The target is a cytochrome c domain-containing protein from Pseudomonadota.

Target sequence: MQGRAIYTNNCAACHGEALQGQPNWRERMSNGRLPAPPHDKTGHTWHHPDAMLVDMIKNGLVPGKTAPLGYVSDMPAYRDILSDQNIVAVLAYIKSAWPPKVLEAQKEVTLQRQN

Starting antibody Fv, numbered sequentially along each chain: VH: EVQLVESGGGLVQPGGSLRLSCAASGFTFSNYAMNWVRQAPGKGLEWVGEIFTKAVGGTTHYAESVKGRFTISRDDSKNSLYLQMNSLKTEDTAVYYCARGLPIDPSPYDPNANESPWGQGTTVTVSS VL: DIVMTQTPLSLSVTPGQPASISCKSSQSLVTTFQPPELNWVLQKPGQSPQRLIYELSNRDSGVPDRFSGSGSGTDFTLKISRVEAEDVGVYYCMQDYSPTTFGQGTKLEIK

Predicted complex (target, then binder):
């Protein structure tokens, strides 16, 4: 599946092969930055509408927009690396790890946040 | 110490209404999904419904047996979960428990996030 | 709704002997890379329910290691390696894959 390959090549080094994130991901490291969070049900990914997830992948975490003011992230921007089709595919792969109750909740978040 | 305390149970006639409360303490209530579960006398456990946090749209889900008659709500400023029960039937007679569910970001670090606390229950009797 | 079917519905065990409770789900409880969304809950006489095992095989804090959960797909088992008097009560399997449903319960008694 295209999404799995994209995830393995671009995301897994930080977010984990099984979407489990880094150890102690809720605690800041010595440099003040947070480790990569899980993309499974235990993380934050499913709390965001689809548009925000796309924005985060394309542009990385932008202080004052997709991250708090003053936050510096190790998440790279992928707009020049991944096509829109690639981004949709990797998001579909990530969503395949969400139980139906979590997936349905995220769909509702997306619907509530439409303009 | 995490605590959940239900209240508001009592005797009510069929067709009546009753509102249950669950007071939460010892954790950041606003970061958790919450459930209602009931147990009819001499019977097994039956899930009633759940409510997610505001962070994920505050959505609710209900068992078919109560859909359209029961409404779950929460007030995060009061650390309280509610169950509004309308059009009560004799088969709604049960002990009603609140239970902490799925932890949902943006929760602060909580070493007890994987615990599954239940309240002591409050008894609802629907009888003529 | 996902139907959870437990066997046996009652069990009488001599102290110190093993016990085993089976639970079958009407559909798979597995999502990619996730353990099955299968939990075990105990209700001791006169008490509120308490979770023992979450996500197939993880013991909650304070649960003795004589309790173990296992299974795959739709077939799940709770084992107690040596039953003690404090283990009496009703055991429920419970799925969290979709809207929660419980098995019928298995009453464990001491012979």

Every structure here is a prediction, and every outcome is computed from the modelled interface rather than measured.

The first mutant, heavy-chain Asp105Ile, is predicted to be very harmful. In the starting design, this CDR-H3 aspartate forms a salt bridge with target Arg26, hydrogen-bonds to His44 and lies against His44 and His47. Isoleucine can supply neither polar interaction, which may be why the mutant has no reliable placement on the target. The starting sequence remains the working design.

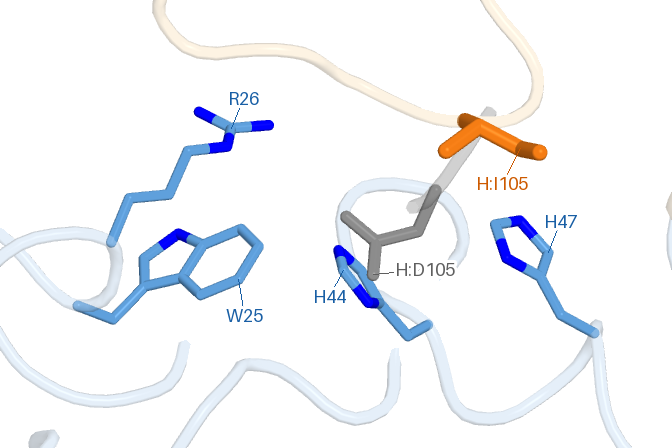
Heavy-chain Asp105Ile, with the old side chain in gray, the new one in orange, and target Trp25, Arg26, His44 and His47 in blue. In every panel, a dashed line is a polar contact in that particular model; the text counts only contacts that most of the models share.

Combining heavy-chain Ile104Arg with light-chain Thr100Asn is also predicted to be very harmful. Heavy-chain Ile104 rests against the rings of target Trp46 and His47, while light-chain Thr100 only grazes target Lys101. The mutant yields no trustworthy complex. Replacing a hydrophobic contact with a long, charged side chain is the likelier cause, though neither change is tested alone.

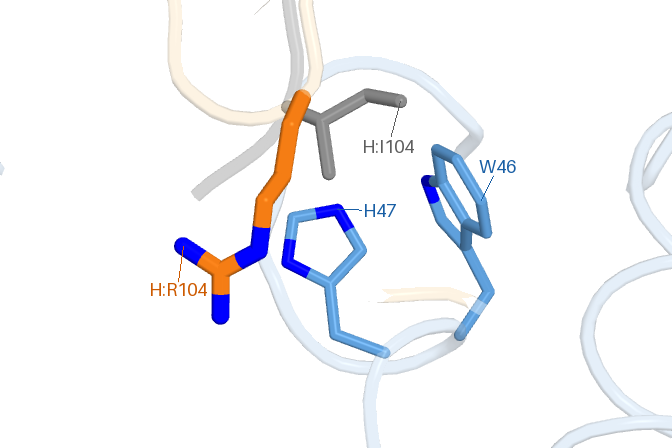
Heavy-chain Ile104Arg beside target Trp46 and His47.

Heavy-chain Glu50Arg and Ala55Asp, both in CDR-H2, are together predicted to be severely harmful. Glu50 forms a salt bridge with target Lys101, so arginine would exchange attraction for repulsion. Ala55 has only marginal contact with target His47 and Arg113. The charge reversal is a plausible culprit, but the mutant cannot be placed with confidence, and the aspartate may contribute.

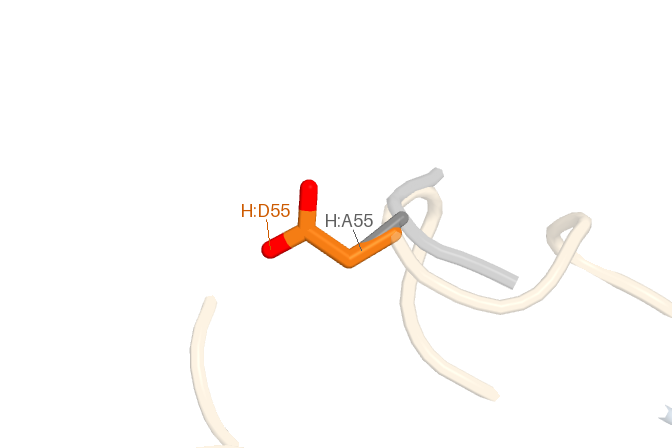
Heavy-chain Ala55Asp, laid onto the earlier design's pose, with no target residue close enough to draw.

Heavy-chain Gly57Val is predicted to be helpful. Glycine offers only a backbone hydrogen bond to target Gln112, whereas valine fits against Glu108, Val109 and Gln112 on a target helix. Even glutamate and glutamine have nonpolar stems, so a small hydrophobic side chain probably suits this surface. In the heavy chain, Val56 also reaches target Val109 and Ile104 gains a backbone hydrogen bond to target His47, although Thr59 leaves target Glu108. This mutant becomes the working design.

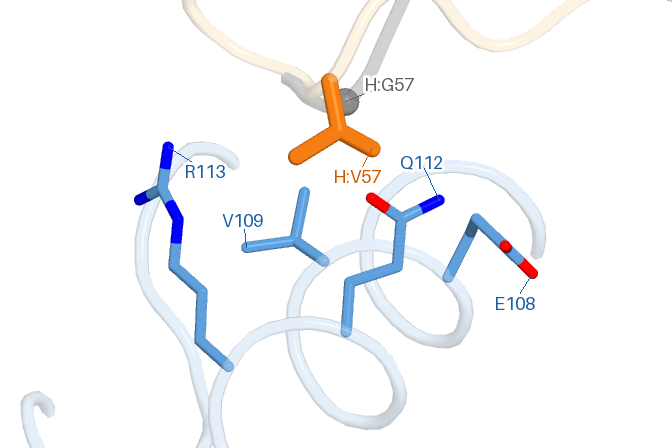
Heavy-chain Gly57Val with target Glu108, Val109, Gln112 and Arg113.

In CDR-L1, light-chain Phe33His is predicted to be harmless, performing about as well as the working design. Histidine preserves the ring's contacts with target Ala18 and Leu19 and adds a hydrogen bond to Tyr93. This and a few new contacts elsewhere bring no clear advantage, perhaps because burying a polar ring costs interactions with water. Phenylalanine stays.

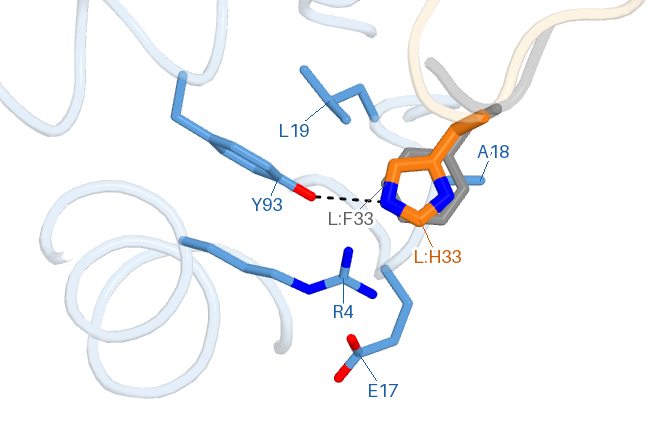
Light-chain Phe33His among target Arg4, Glu17, Ala18, Leu19 and Tyr93.

The mutant carrying heavy-chain Lys54Gly and Val56Ile is predicted to be very harmful. Lys54 brushes target Arg113, and glycine makes no consistent contact. Ile56 retains valine's partners, target Trp46, His47 and Val109. However, heavy-chain Val57 loses target Glu108 and Val109, while heavy-chain Thr59 regains Glu108. Added flexibility at 54 or bulk at 56 may shift the loop. Both changes are dropped.

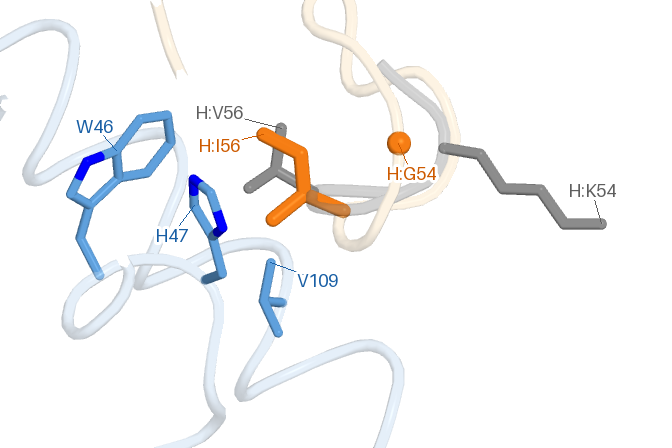
Heavy-chain Val56Ile and Lys54Gly near target Trp46, His47 and Val109.

Heavy-chain Val56Leu with Val57Thr is likewise predicted to be very harmful. The two valines span the target from Trp46 and His47 to Glu108, Val109 and Gln112. Leucine alters the shape at one position, and threonine replaces a methyl with a hydroxyl at the other. Either could spoil the fit, but there is no dependable model of the complex to inspect.

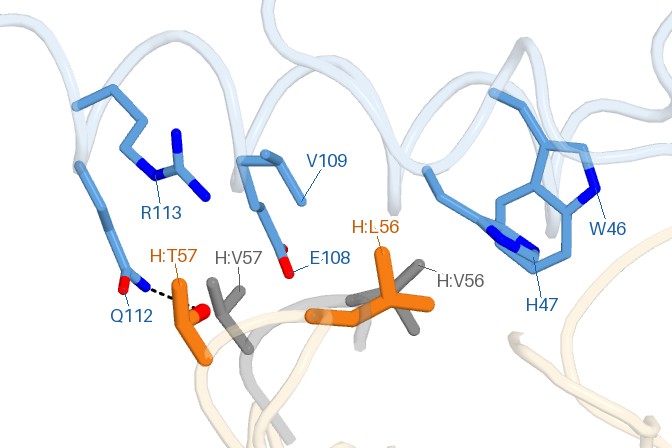
Heavy-chain Val56Leu and Val57Thr with target Trp46, His47, Glu108, Val109, Gln112 and Arg113.

Heavy-chain Ala55Ser together with light-chain Pro99Asp is predicted to be helpful. Their own contacts do not explain why: serine, like alanine, only skims target His47 and Arg113, and light-chain position 99 has no regular partner before or after. The effect may be indirect, since heavy-chain Phe52, Val57 and Thr59 gain contacts with target Lys101, Arg113 and Glu108, respectively. Both changes enter the working design.

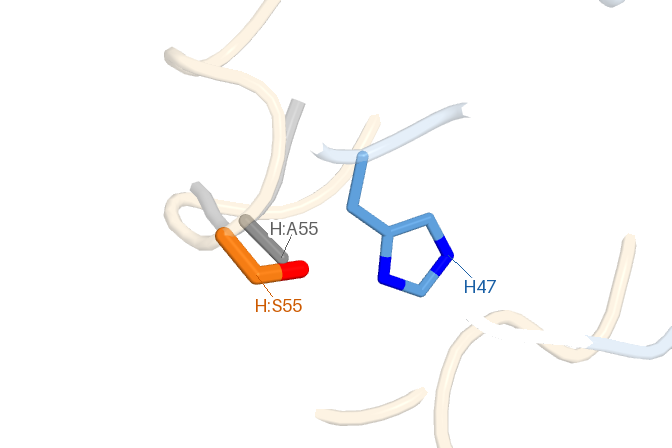
Heavy-chain Ala55Ser next to target His47.

The pairing of heavy-chain Ser55Glu and light-chain Leu56Ala is predicted to be helpful too. The longer glutamate lies against target His47 and hydrogen-bonds to it, while its backbone bonds to target Arg113. Light-chain position 56 makes no lasting contact in either form. Meanwhile, light-chain Thr31 and Thr32 gain hydrogen bonds to the target backbone at Ala97 and Ser96, respectively, and a few packing contacts disappear. Glutamate's reach is an appealing explanation, but its contribution is not isolated. Both changes are carried forward.

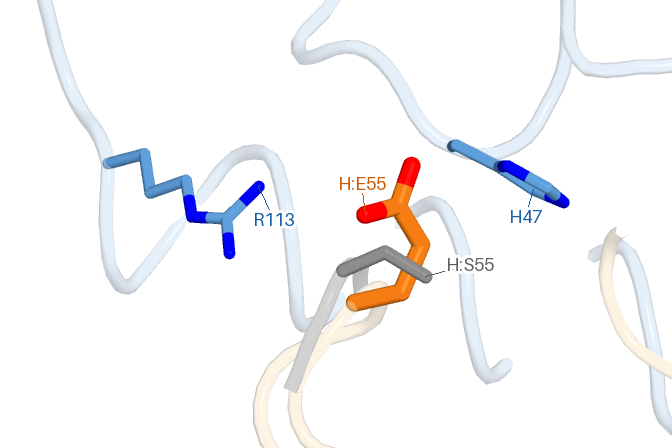
Heavy-chain Ser55Glu with target His47 and Arg113.

Light-chain Thr31Ser is predicted to be harmless, with no clear gain. Threonine touches target Ala97 and Trp98 and hydrogen-bonds to the Ala97 backbone. Serine still touches Ala97 and bonds to the Trp98 backbone instead, suggesting that either small hydroxyl side chain can serve. The working design keeps threonine.

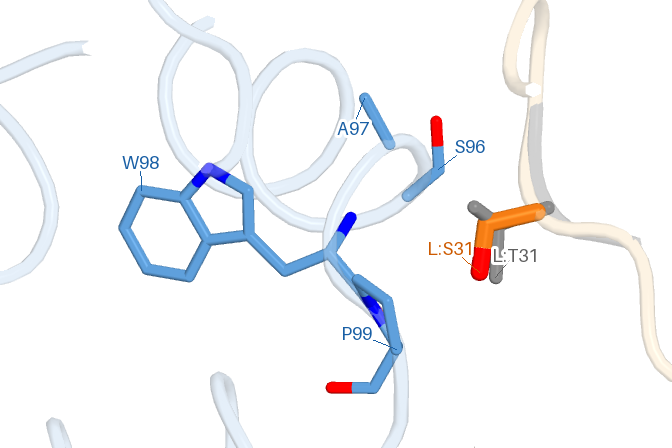
Light-chain Thr31Ser alongside target Ser96, Ala97, Trp98 and Pro99.

Light-chain Gln34Tyr is predicted to be strongly harmful. Glutamine contacts target Asp40 and Ala97. Tyrosine keeps Asp40 but trades Ala97 for Lys41, hydrogen-bonding to its backbone. Light-chain Thr31 loses target Trp98, and light-chain Thr32 loses target Tyr93 and its backbone pairing with Ser96. The large ring seems to make its new contacts at its neighbors' expense.

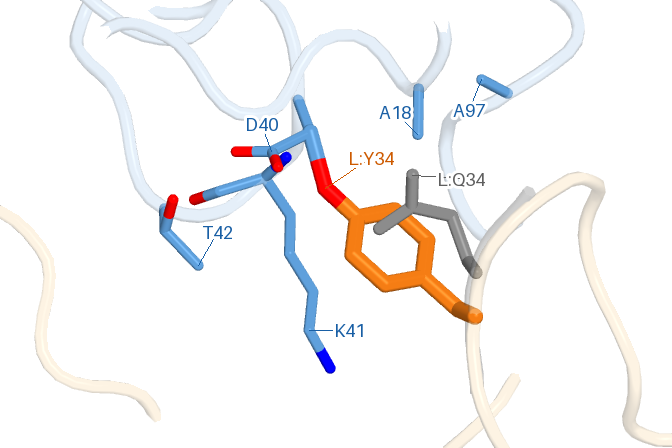
Light-chain Gln34Tyr amid target Ala18, Asp40, Lys41, Thr42 and Ala97.

Made together, light-chain Thr32Phe and Asp96Leu are predicted to be harmful. Thr32 hydrogen-bonds to both the side chain and backbone of target Ser96. Phenylalanine covers target Tyr93, Ser96 and Ala97 but makes none of those bonds. Light-chain position 96 hardly reaches target Lys101 either way. The lost bonds probably matter, although removing a negative charge near that lysine could too.

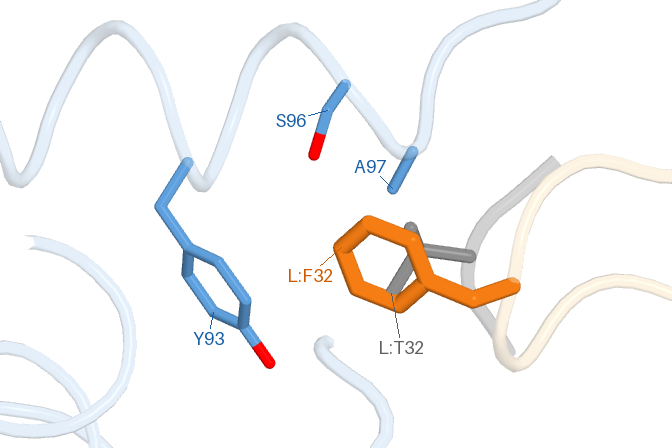
Light-chain Thr32Phe against target Tyr93, Ser96 and Ala97.

Back in CDR-H2, heavy-chain Val57Asn is predicted to be harmful. Valine contacts target Glu108, Val109, Gln112 and Arg113, whereas asparagine engages only Gln112, adding a hydrogen bond there. Heavy-chain Lys54 and Glu55 also lose their backbone bonds to target Arg113. The new polar contact apparently cannot replace valine's broader packing.

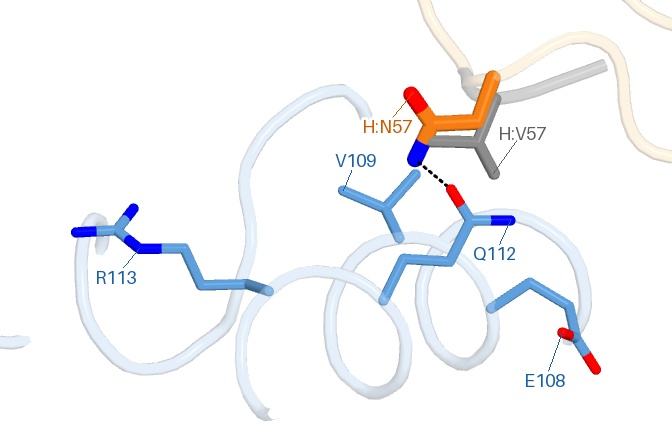
Heavy-chain Val57Asn facing target Glu108, Val109, Gln112 and Arg113.

Light-chain Thr31Tyr is predicted to be harmful as well. Tyrosine stretches across target Ala97, Trp98 and Pro99 but gives up the hydrogen bond to the Ala97 backbone. Light-chain Gln34 loses target Asp40 and Ala97, and light-chain Thr32 exchanges target Tyr93 for Ala97. Since serine is tolerated here, the position appears to favor a hydroxyl on a short side chain.

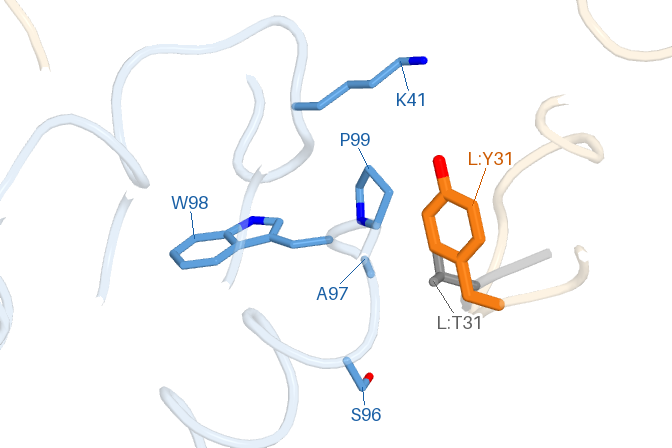
Light-chain Thr31Tyr with target Lys41 and Ser96 through Pro99.

A mutant with heavy-chain Val57Tyr and Asp105Asn is predicted to be harmful. Tyrosine keeps target Val109, Gln112 and Arg113 but loses Glu108, and the backbone bonds from heavy-chain Lys54 and Glu55 to target Arg113 again vanish. Neutral asparagine reduces the salt bridge with target Arg26 to a glancing contact. Either change could be responsible, and neither is kept.

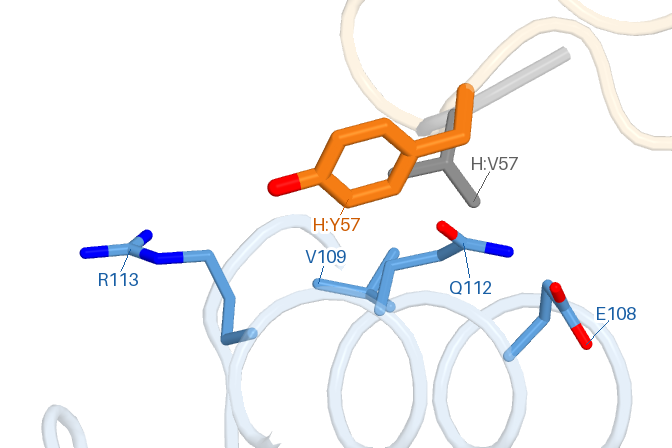
Heavy-chain Val57Tyr beside target Glu108, Val109, Gln112 and Arg113.

The best design overall carries heavy-chain Ala55Glu (by way of serine) and Gly57Val, plus light-chain Leu56Ala and Pro99Asp. Its interface is confidently modelled and is predicted to be far better than the starting one.

Final sequence: VH: EVQLVESGGGLVQPGGSLRLSCAASGFTFSNYAMNWVRQAPGKGLEWVGEIFTKEVVGTTHYAESVKGRFTISRDDSKNSLYLQMNSLKTEDTAVYYCARGLPIDPSPYDPNANESPWGQGTTVTVSS VL: DIVMTQTPLSLSVTPGQPASISCKSSQSLVTTFQPPELNWVLQKPGQSPQRLIYEASNRDSGVPDRFSGSGSGTDFTLKISRVEAEDVGVYYCMQDYSDTTFGQGTKLEIK

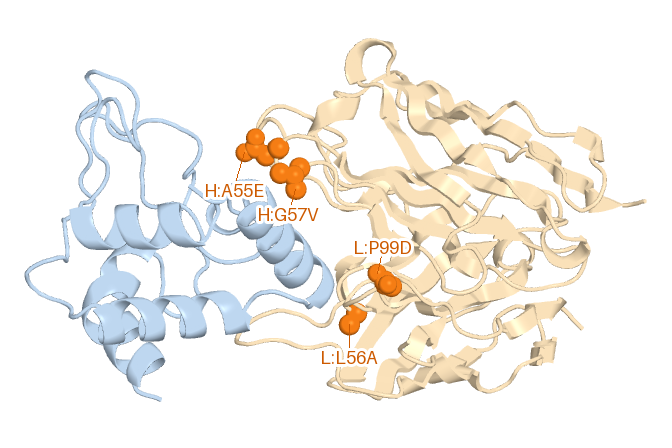
The final complex, with the target in pale blue, the binder in pale orange and the side chains that differ from the start as orange spheres.

The predictions favor a binder that covers target Trp46, His47 and the helix around Val109 with hydrophobic side chains: heavy-chain Phe52, Val56, Val57, Leu102 and Ile104. The clearest evidence is at heavy-chain 57, where valine outperforms both glycine and asparagine. Around this patch, acidic residues meet the target's positive charges, with heavy-chain Asp105 at Arg26, heavy-chain Glu50 at Lys101 and light-chain Glu37 at Lys41. Heavy-chain Glu55 adds a hydrogen bond to target His47, though it, like both retained light-chain changes, is only assessed in a pair.

Along target Ser96 to Trp98, the predictions favor small hydrogen-bonding residues, namely threonine or serine at light-chain 31 and probably threonine at 32, with glutamine kept at 34. Light-chain 33 accepts phenylalanine or histidine. They disfavor bulky aromatics at light-chain 31 and 34, and probably 32, as well as mutants that remove the heavy-chain salt bridges or disturb the neighboring valines of CDR-H2.